Engineer: The target is a Streptomyces protein of peptidase inhibitor family I36, and the binder is a 67-residue minibinder.

Target sequence: MKKTARRAVAISGMTLAIGATLGAAPAFGFYAWQGDDYAYTTNGGRNAEVCDWEADGNKIKAQYRRDGSDTIKNWWNELGDGSCYPTPEGREINKMRVVEQRFAAPDVEGKWYYR

Starting binder: QFIDYVEKKKLSKKEFKKEFKKRLLALIAKAEAAAGSKNAEAAAKELVTFHRDSFDFFNKNIKGQDQ

Modelled complex:
């Protein structure tokens, strides 16, 4: 009686992620996470904001690459807990990660996230 | 509303950050699910508004206490 349309709906749920960039793209891009810190793209992917939610002493940065470039850019948030700091505008960002710099310890490198 | 919940429950700084992240992830998922539909703009605006209001509230009421 119930046909496999519900499984097709679940498959359609997978395709909803594809459509998200079309419907919400001007204000919404993709996120890159490391712990409670993150960065996300804005302005059609031409900017990002680097957000720090961890307590004192540690600085965070976004590392990202733009379309048409092999250069990995670095953008530090030194404003502290509860802040976001926007990048300059450029070509669309196609991958990004968040890196936490720790006092007297190795950096904590988040995973690379892709557009 | 998230801010109303924070105030009613008197969330600590740590609890605020945990609940903020949970809500943020839910709103990101909602915006992704609404893409290409009549609800796409509203979902995106809800995410942006939540983000702005939450940071403002945190800095005014949780982090930025003068006392």
């Amino acid at each position: 009686m119930k046909k496999t349309a519900r499984r097709a709906v679940a498959i359609s749920g997978m395709t909803l992620a594809i459509g998200a960039t079309l419907g919400a793209a001007p204000a919404f891009g993709f996120y890159a996470w490391q712990g409670d810190d993150y960065a996300y793209t804005t302005n059609g992917g031409r900017n990002a904001e680097v957000c720090d939610w961890e307590a004192d002493g540690n600085k965070i940065k976004a590392q990202y690459r733009r379309d048409g470039s092999d250069t990995i850019k670095n953008w530090w948030n030194e404003l502290g807990d509860g802040s976001c700091y926007p990048t300059p505008e450029g070509r669309e960002i196609n991958k990004m990660r968040v890196v936490e710099q720790r006092f007297a310890a190795p950096d904590v490198e988040g995973k690379w996230y892709y557009r | 509303q998230f801010i109303d919940y924070v105030e009613k429950k008197k969330l600590s700084k740590k609890e605020f950050k945990k609940e903020f992240k949970k809500r943020l992830l839910a709103l990101i998922a909602k915006a992704e699910a609404a893409a290409g539909s009549k609800n796409a703009e509203a979902a995106a605006k809800e995410l942006v508004t939540f983000h702005r209001d939450s940071f403002d509230f945190f800095n005014k009421n949780i982090k930025g206490q003068d006392q």

What is the site like?

Analyst: It is rich in aromatics. The target's strands present Tyr31, Trp33, Tyr38, Tyr40 and Gly82 to Cys84, while its loops add Phe28, Trp53 and the acidic Asp36 and Asp81. The binder meets it mainly through helices 2 and 3. Every structure and outcome here is computed, not measured.

Engineer: What does Lys21Arg do in the binder's helix 2?

Analyst: Predicted affinity holds about level. Arginine keeps the hydrogen bond to the target's Gly35 backbone but trades the Asp36 salt bridge for packing against Trp33. The pose shifts, and binder Ile28 also reaches Trp33. Gains and losses seem to cancel, so the parent stays.

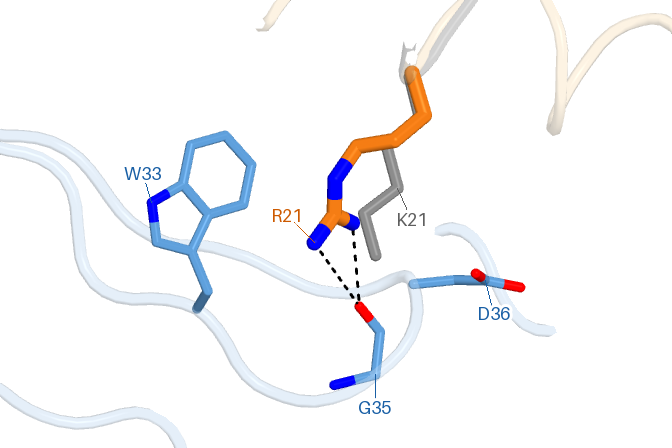
Lys21Arg near target Trp33, Gly35 and Asp36, with the old side chain gray, the new one orange and target residues blue. Only one of the repeated predictions is pictured each time, with dashes for its possible hydrogen bonds; some don't hold up in repeat predictions, and the text doesn't count them.

Engineer: And Lys21His+Leu24Ile+Phe55Thr?

Analyst: Predicted affinity falls sharply, with no reliable placement of the binder. Histidine may be too short to replace lysine's link to target Asp36, and branched isoleucine may fit target Trp33 and Tyr38 less well than leucine. Threonine also removes a ring from helix 3. The effects can't be separated.

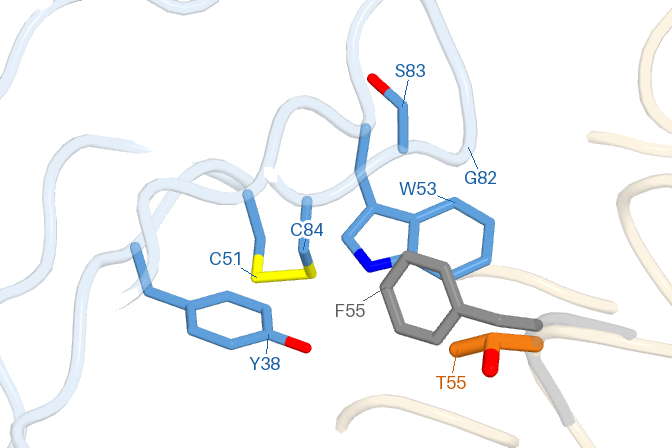
Phe55Thr beside target Trp53 and Cys84.

Engineer: What about Val48Ala+His51Thr+Phe55Lys, all in helix 3?

Analyst: Predicted affinity falls, and the pose is uncertain. In the parent, Val48 has no steady contact, but His51 hydrogen-bonds to target Tyr38 and lies against Tyr38 and Tyr40. Threonine probably can't supply that combination of ring and polar group.

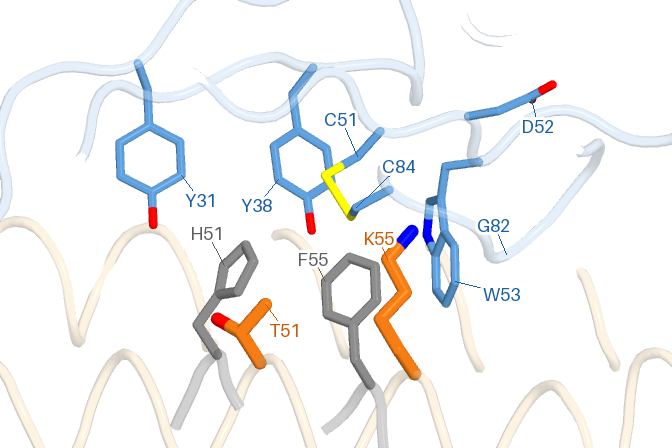
Phe55Lys and His51Thr near target Tyr38, Trp53 and Cys84.

Engineer: And with isoleucine instead, Val48Ala+His51Thr+Phe55Ile?

Analyst: The fall in predicted affinity is steep, again without a dependable pose. The parent's Phe55 covers target Cys51, Trp53 and Gly82 to Cys84, but keeping that position hydrophobic doesn't rescue the other two substitutions.

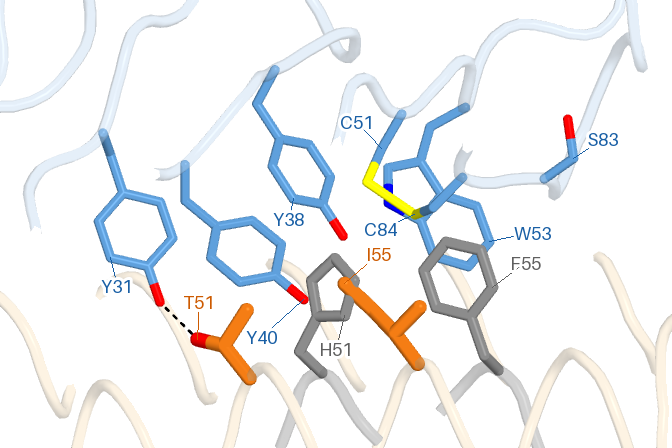
Phe55Ile and His51Thr near target Tyr38, Tyr40 and Cys84.

Engineer: How does Lys13Leu+Ala31Ile+Ala44Leu fare?

Analyst: Predicted affinity falls, and no clear binding mode emerges. Leucine can't form the salt bridge that Lys13, in helix 2, makes with target Asp81. Neither binder alanine has a steady contact, so any cost of enlarging them is unexplained.

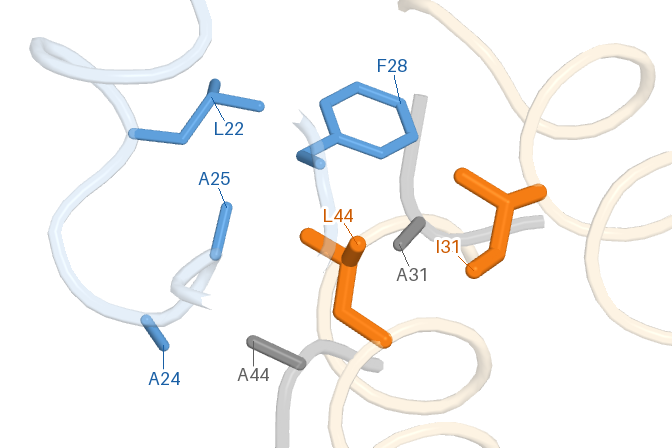
Ala44Leu and Ala31Ile near target Ala24, Ala25 and Phe28.

Engineer: Next is Phe20Trp+His51Val+Phe55Tyr.

Analyst: Here predicted affinity falls a long way, and the binder has no settled position. Valine can't make histidine's hydrogen bond to target Tyr38. The larger rings at binder positions 20 and 55 might also crowd target Trp53, which both phenylalanines touch in the parent.

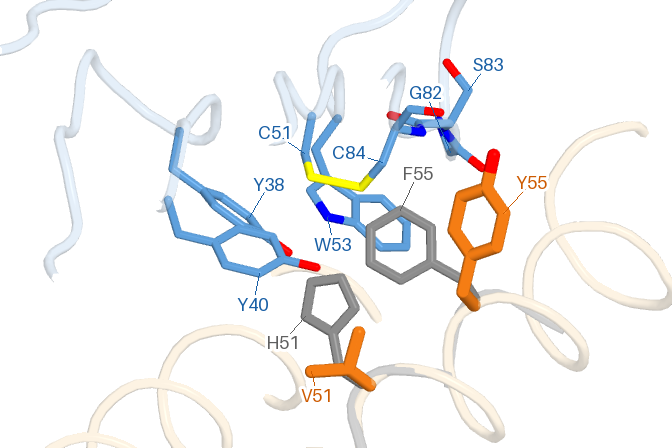
Phe55Tyr and His51Val near target Tyr38, Tyr40 and Trp53.

Engineer: What about Ala35Gly, in a binder loop?

Analyst: Predicted affinity is essentially unchanged. The pose moves, but neither alanine nor glycine has a steady contact with the target. The starting design remains the parent.

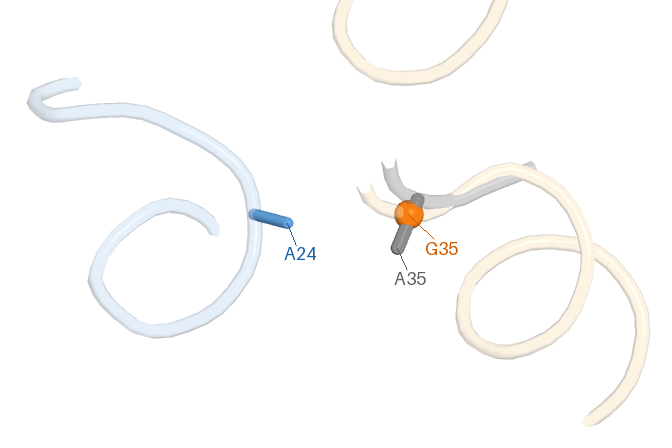
Ala35Gly with target Ala24.

Engineer: And Lys17His+His51Thr+Phe55Glu?

Analyst: Predicted affinity falls heavily, leaving no trustworthy pose. The parent's Lys17, in helix 2, lies along target Trp53, hydrogen-bonds to its backbone and pairs with Asp81. Shorter, mostly neutral histidine is unlikely to do all three, and the binder's His51 ring goes too.

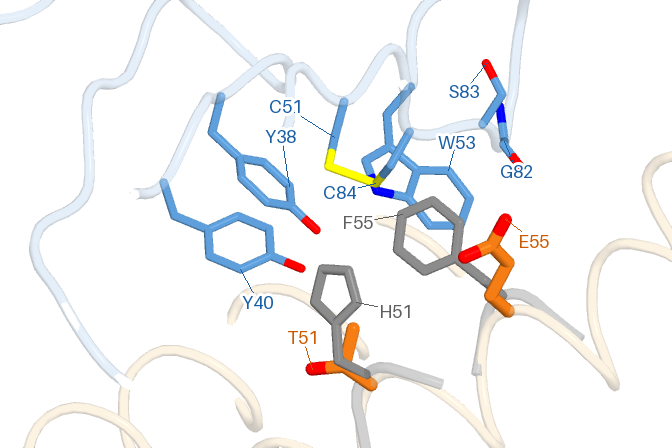
Phe55Glu and His51Thr near target Tyr38, Trp53 and Cys84.

Engineer: What does Phe55Glu do alone?

Analyst: Predicted affinity rises, and this variant becomes the parent. Of phenylalanine's five target partners, glutamate keeps only Cys84. But the pose shifts: binder Ala31 meets target Phe28, and binder His51 gains a hydrogen bond to target Tyr31. Replacing the ring may let the helices settle better. This also points to Lys17His, His51Thr or both as the cause of the previous fall.

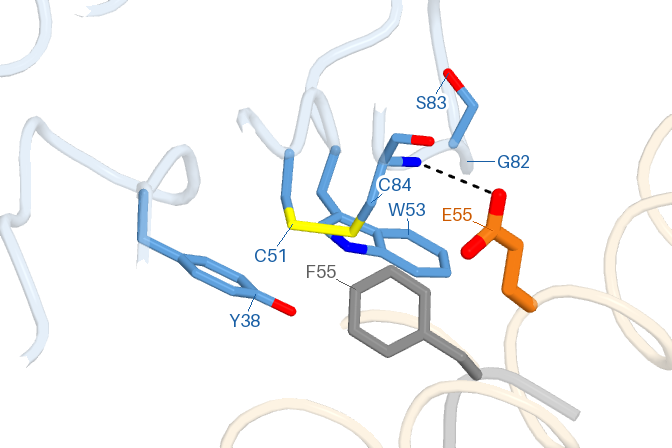
Phe55Glu near target Trp53, Gly82, Ser83 and Cys84.

Engineer: On that parent, what about Phe20Met+Lys21Arg+Ala44Lys?

Analyst: Predicted affinity falls markedly, and the placement becomes doubtful. The parent's Ala44, in helix 3, now touches target Ala27, where a long charged chain may not fit. Methionine removes a ring from against target Trp53. Lys21Arg is less suspect, being neutral alone in the starting design.

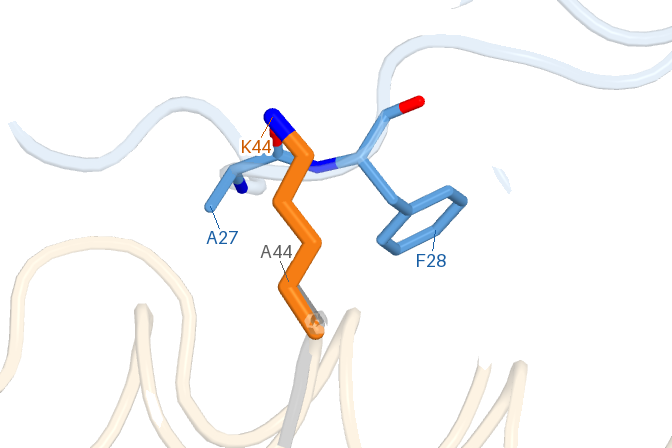
Ala44Lys beside target Ala27 and Phe28.

Engineer: And Phe20His+His51Thr+Arg52Lys?

Analyst: There is a large fall in predicted affinity, with no convincing pose. Binder Arg52 has no steady contact to lose, and position 20 still offers target Trp53 a ring. My suspicion rests on replacing His51, which in the parent hydrogen-bonds to both target Tyr31 and Tyr38.

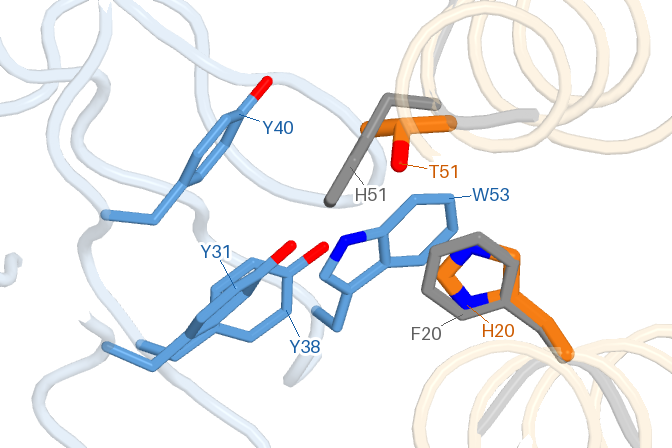
His51Thr and Phe20His near target Tyr31, Tyr38 and Trp53.

Engineer: How about His51Val+Glu55Thr+Phe58Val?

Analyst: Predicted affinity falls far below the parent's, and the docking is unresolved. Helix 3 gets three short, branched side chains. They probably can't reach as His51 does to the target's tyrosines, Glu55 to its Cys84, and Phe58 to its Trp53 and Gly82.

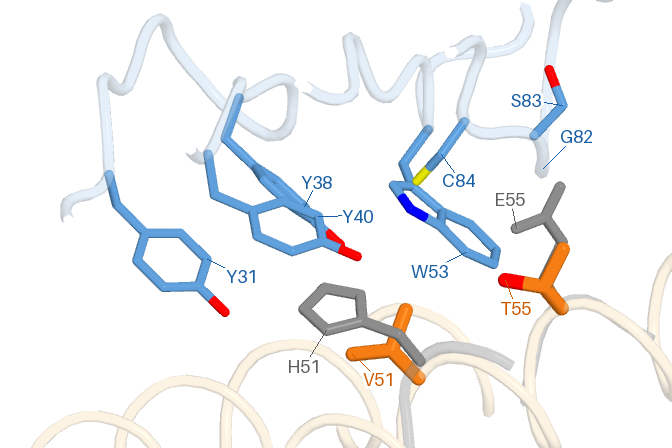
His51Val and Glu55Thr near target Tyr31, Tyr38 and Cys84.

Engineer: What happens with larger residues, Leu47Trp+His51Trp+Phe58Tyr?

Analyst: Predicted affinity falls steeply, with no credible pose. The parent's Leu47 already rests on target Phe28 and Tyr31, one helical turn from His51, so two tryptophans could overfill that area. An aromatic ring at binder position 51 is apparently no guarantee of a fit.

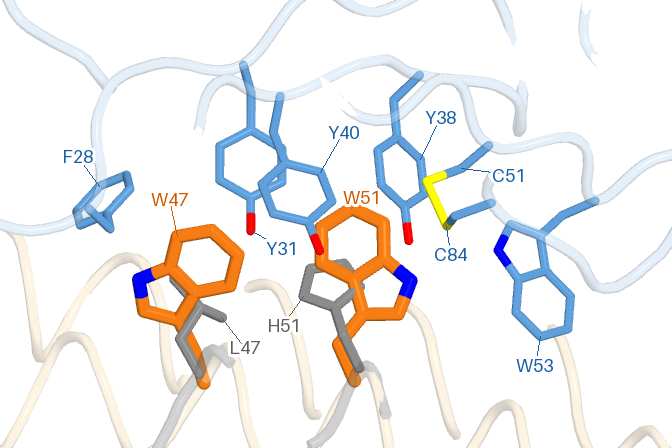
His51Trp and Leu47Trp near target Phe28, Tyr31 and Tyr38.

Engineer: And Glu32Asp+Glu55Tyr+Lys63Arg?

Analyst: This brings a deep fall in predicted affinity and an uncertain pose. Tyrosine returns a ring beside target Cys84, possibly undoing the shift that came with glutamate. Aspartate shortens a helix 2 side chain touching target Phe28, and arginine alters the binder's loop contact with the target's Asp81 backbone. Any could contribute.

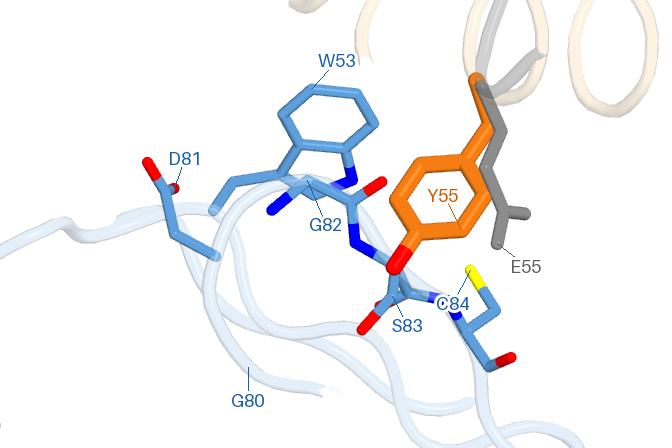
Glu55Tyr near target Trp53, Gly82 and Cys84.

Engineer: What about Phe20His+Lys21Arg+Asn59His?

Analyst: Predicted affinity rises, making this the new parent. His20 keeps the packing on target Trp53. Arg21 replaces lysine's salt bridge with packing against target Trp33 and Asp36, and hydrogen-bonds to the backbones of both Gly35 and Asp36. In helix 3, His59 keeps asparagine's bond to the target's Gly82 backbone, rests against that glycine and adds a bond to Ser83. These extra contacts plausibly help, but no one substitution can take the credit.

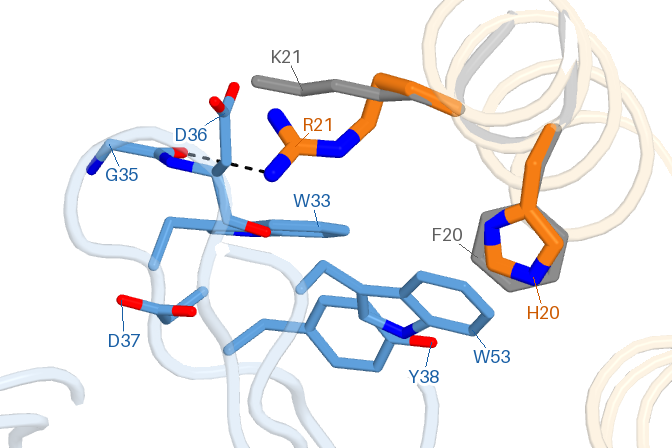
Lys21Arg and Phe20His near target Trp33, Gly35, Asp36 and Trp53.

Engineer: From there, what does Ala35Leu+Glu55Asp+Phe58Tyr do?

Analyst: Predicted affinity falls sharply. Tyr58 gains a hydrogen bond to target Asp81, but the shorter Asp55 only grazes target Trp53 and Cys84, and Leu35 finds no steady partner. The pose shifts, taking binder Ala31 off target Phe28 and moving His59's packing from target Gly82 to Ser83. Glutamate's extra length may matter for seating the binder.

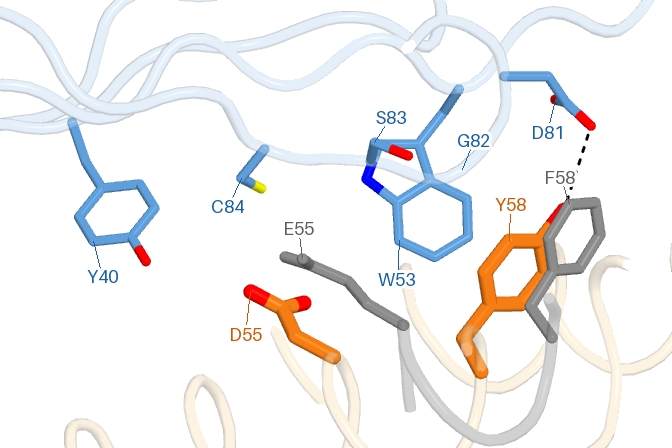
Phe58Tyr and Glu55Asp near target Trp53, Asp81 and Cys84.

Engineer: And His20Asp+Gly36Ile+Lys63Arg?

Analyst: A large fall in predicted affinity follows, with no well-defined pose. Aspartate swaps the ring against target Trp53 for a negative charge at an already acidic site. Binder Gly36 has no steady contact, though isoleucine could strain its loop, and arginine may disturb Lys63's bond to the target's Asp81 backbone.

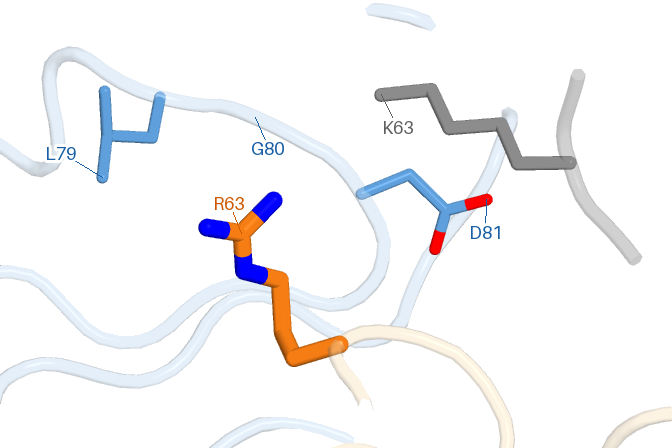
Lys63Arg near target Leu79, Gly80 and Asp81.

Engineer: How does Phe58Tyr+Lys60Glu+Asp66Pro fare?

Analyst: Predicted affinity rises, and all three are carried forward. Tyrosine keeps phenylalanine's packing on target Trp53, Asp81 and Gly82 while adding a hydrogen bond to Asp81. Binder positions 60 and 66 have no steady contact before or after. The new bond is an appealing explanation, but Phe58Tyr is never tested alone and also appears in two variants that fare poorly.

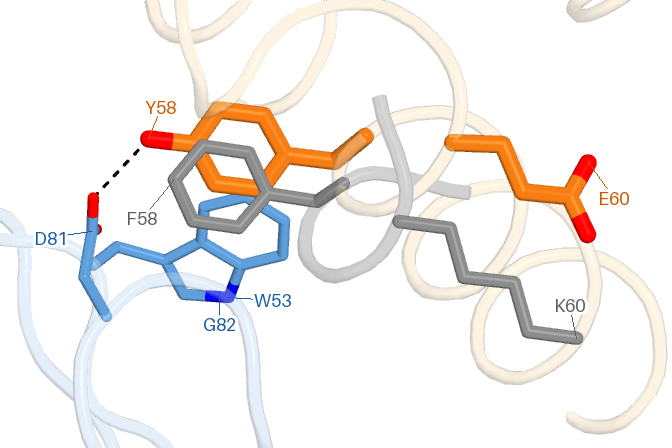
Phe58Tyr and Lys60Glu, with target Trp53, Asp81 and Gly82.

Engineer: Which design is best overall?

Analyst: That one, which is the starting binder with Phe20His+Lys21Arg+Phe55Glu+Phe58Tyr+Asn59His+Lys60Glu+Asp66Pro. Its predicted affinity is far above the start's, and its interface is modelled with confidence.

Final binder: QFIDYVEKKKLSKKEFKKEHRKRLLALIAKAEAAAGSKNAEAAAKELVTFHRDSEDFYHENIKGQPQ

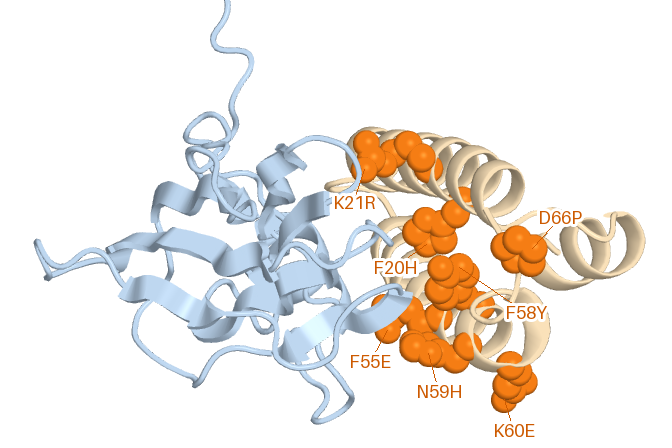
The final complex, with the target pale blue, the binder pale orange and side chains that differ from the start as orange spheres.

Engineer: So what does this target want from a binder?

Analyst: The predictions favor rings and aliphatic side chains against its aromatics, with polar groups placed to hydrogen-bond. In binder helix 2, Phe16, Lys17 and a ring at position 20 cover target Trp53, with Lys17 also pairing with Asp81. A long basic residue at 21 reaches target Gly35 and Asp36, while Leu24, Leu25 and Ile28 cover target Trp33.

In helix 3, Leu47 and Val48 meet target Phe28, and His51 sits among target Tyr31, Tyr38 and Tyr40. Glutamate is favored at binder position 55, the only substitution that raises predicted affinity alone. Polar rings at 58 and 59, followed by Lys63 in the loop, engage target Asp81 to Ser83.

The predictions argue against replacing His51, since every variant that does so falls, although always with other substitutions present. With the same caveat, they discourage shortening Lys17 or Glu55, losing the ring at 20 or 58, and adding bulk at 44 or 47.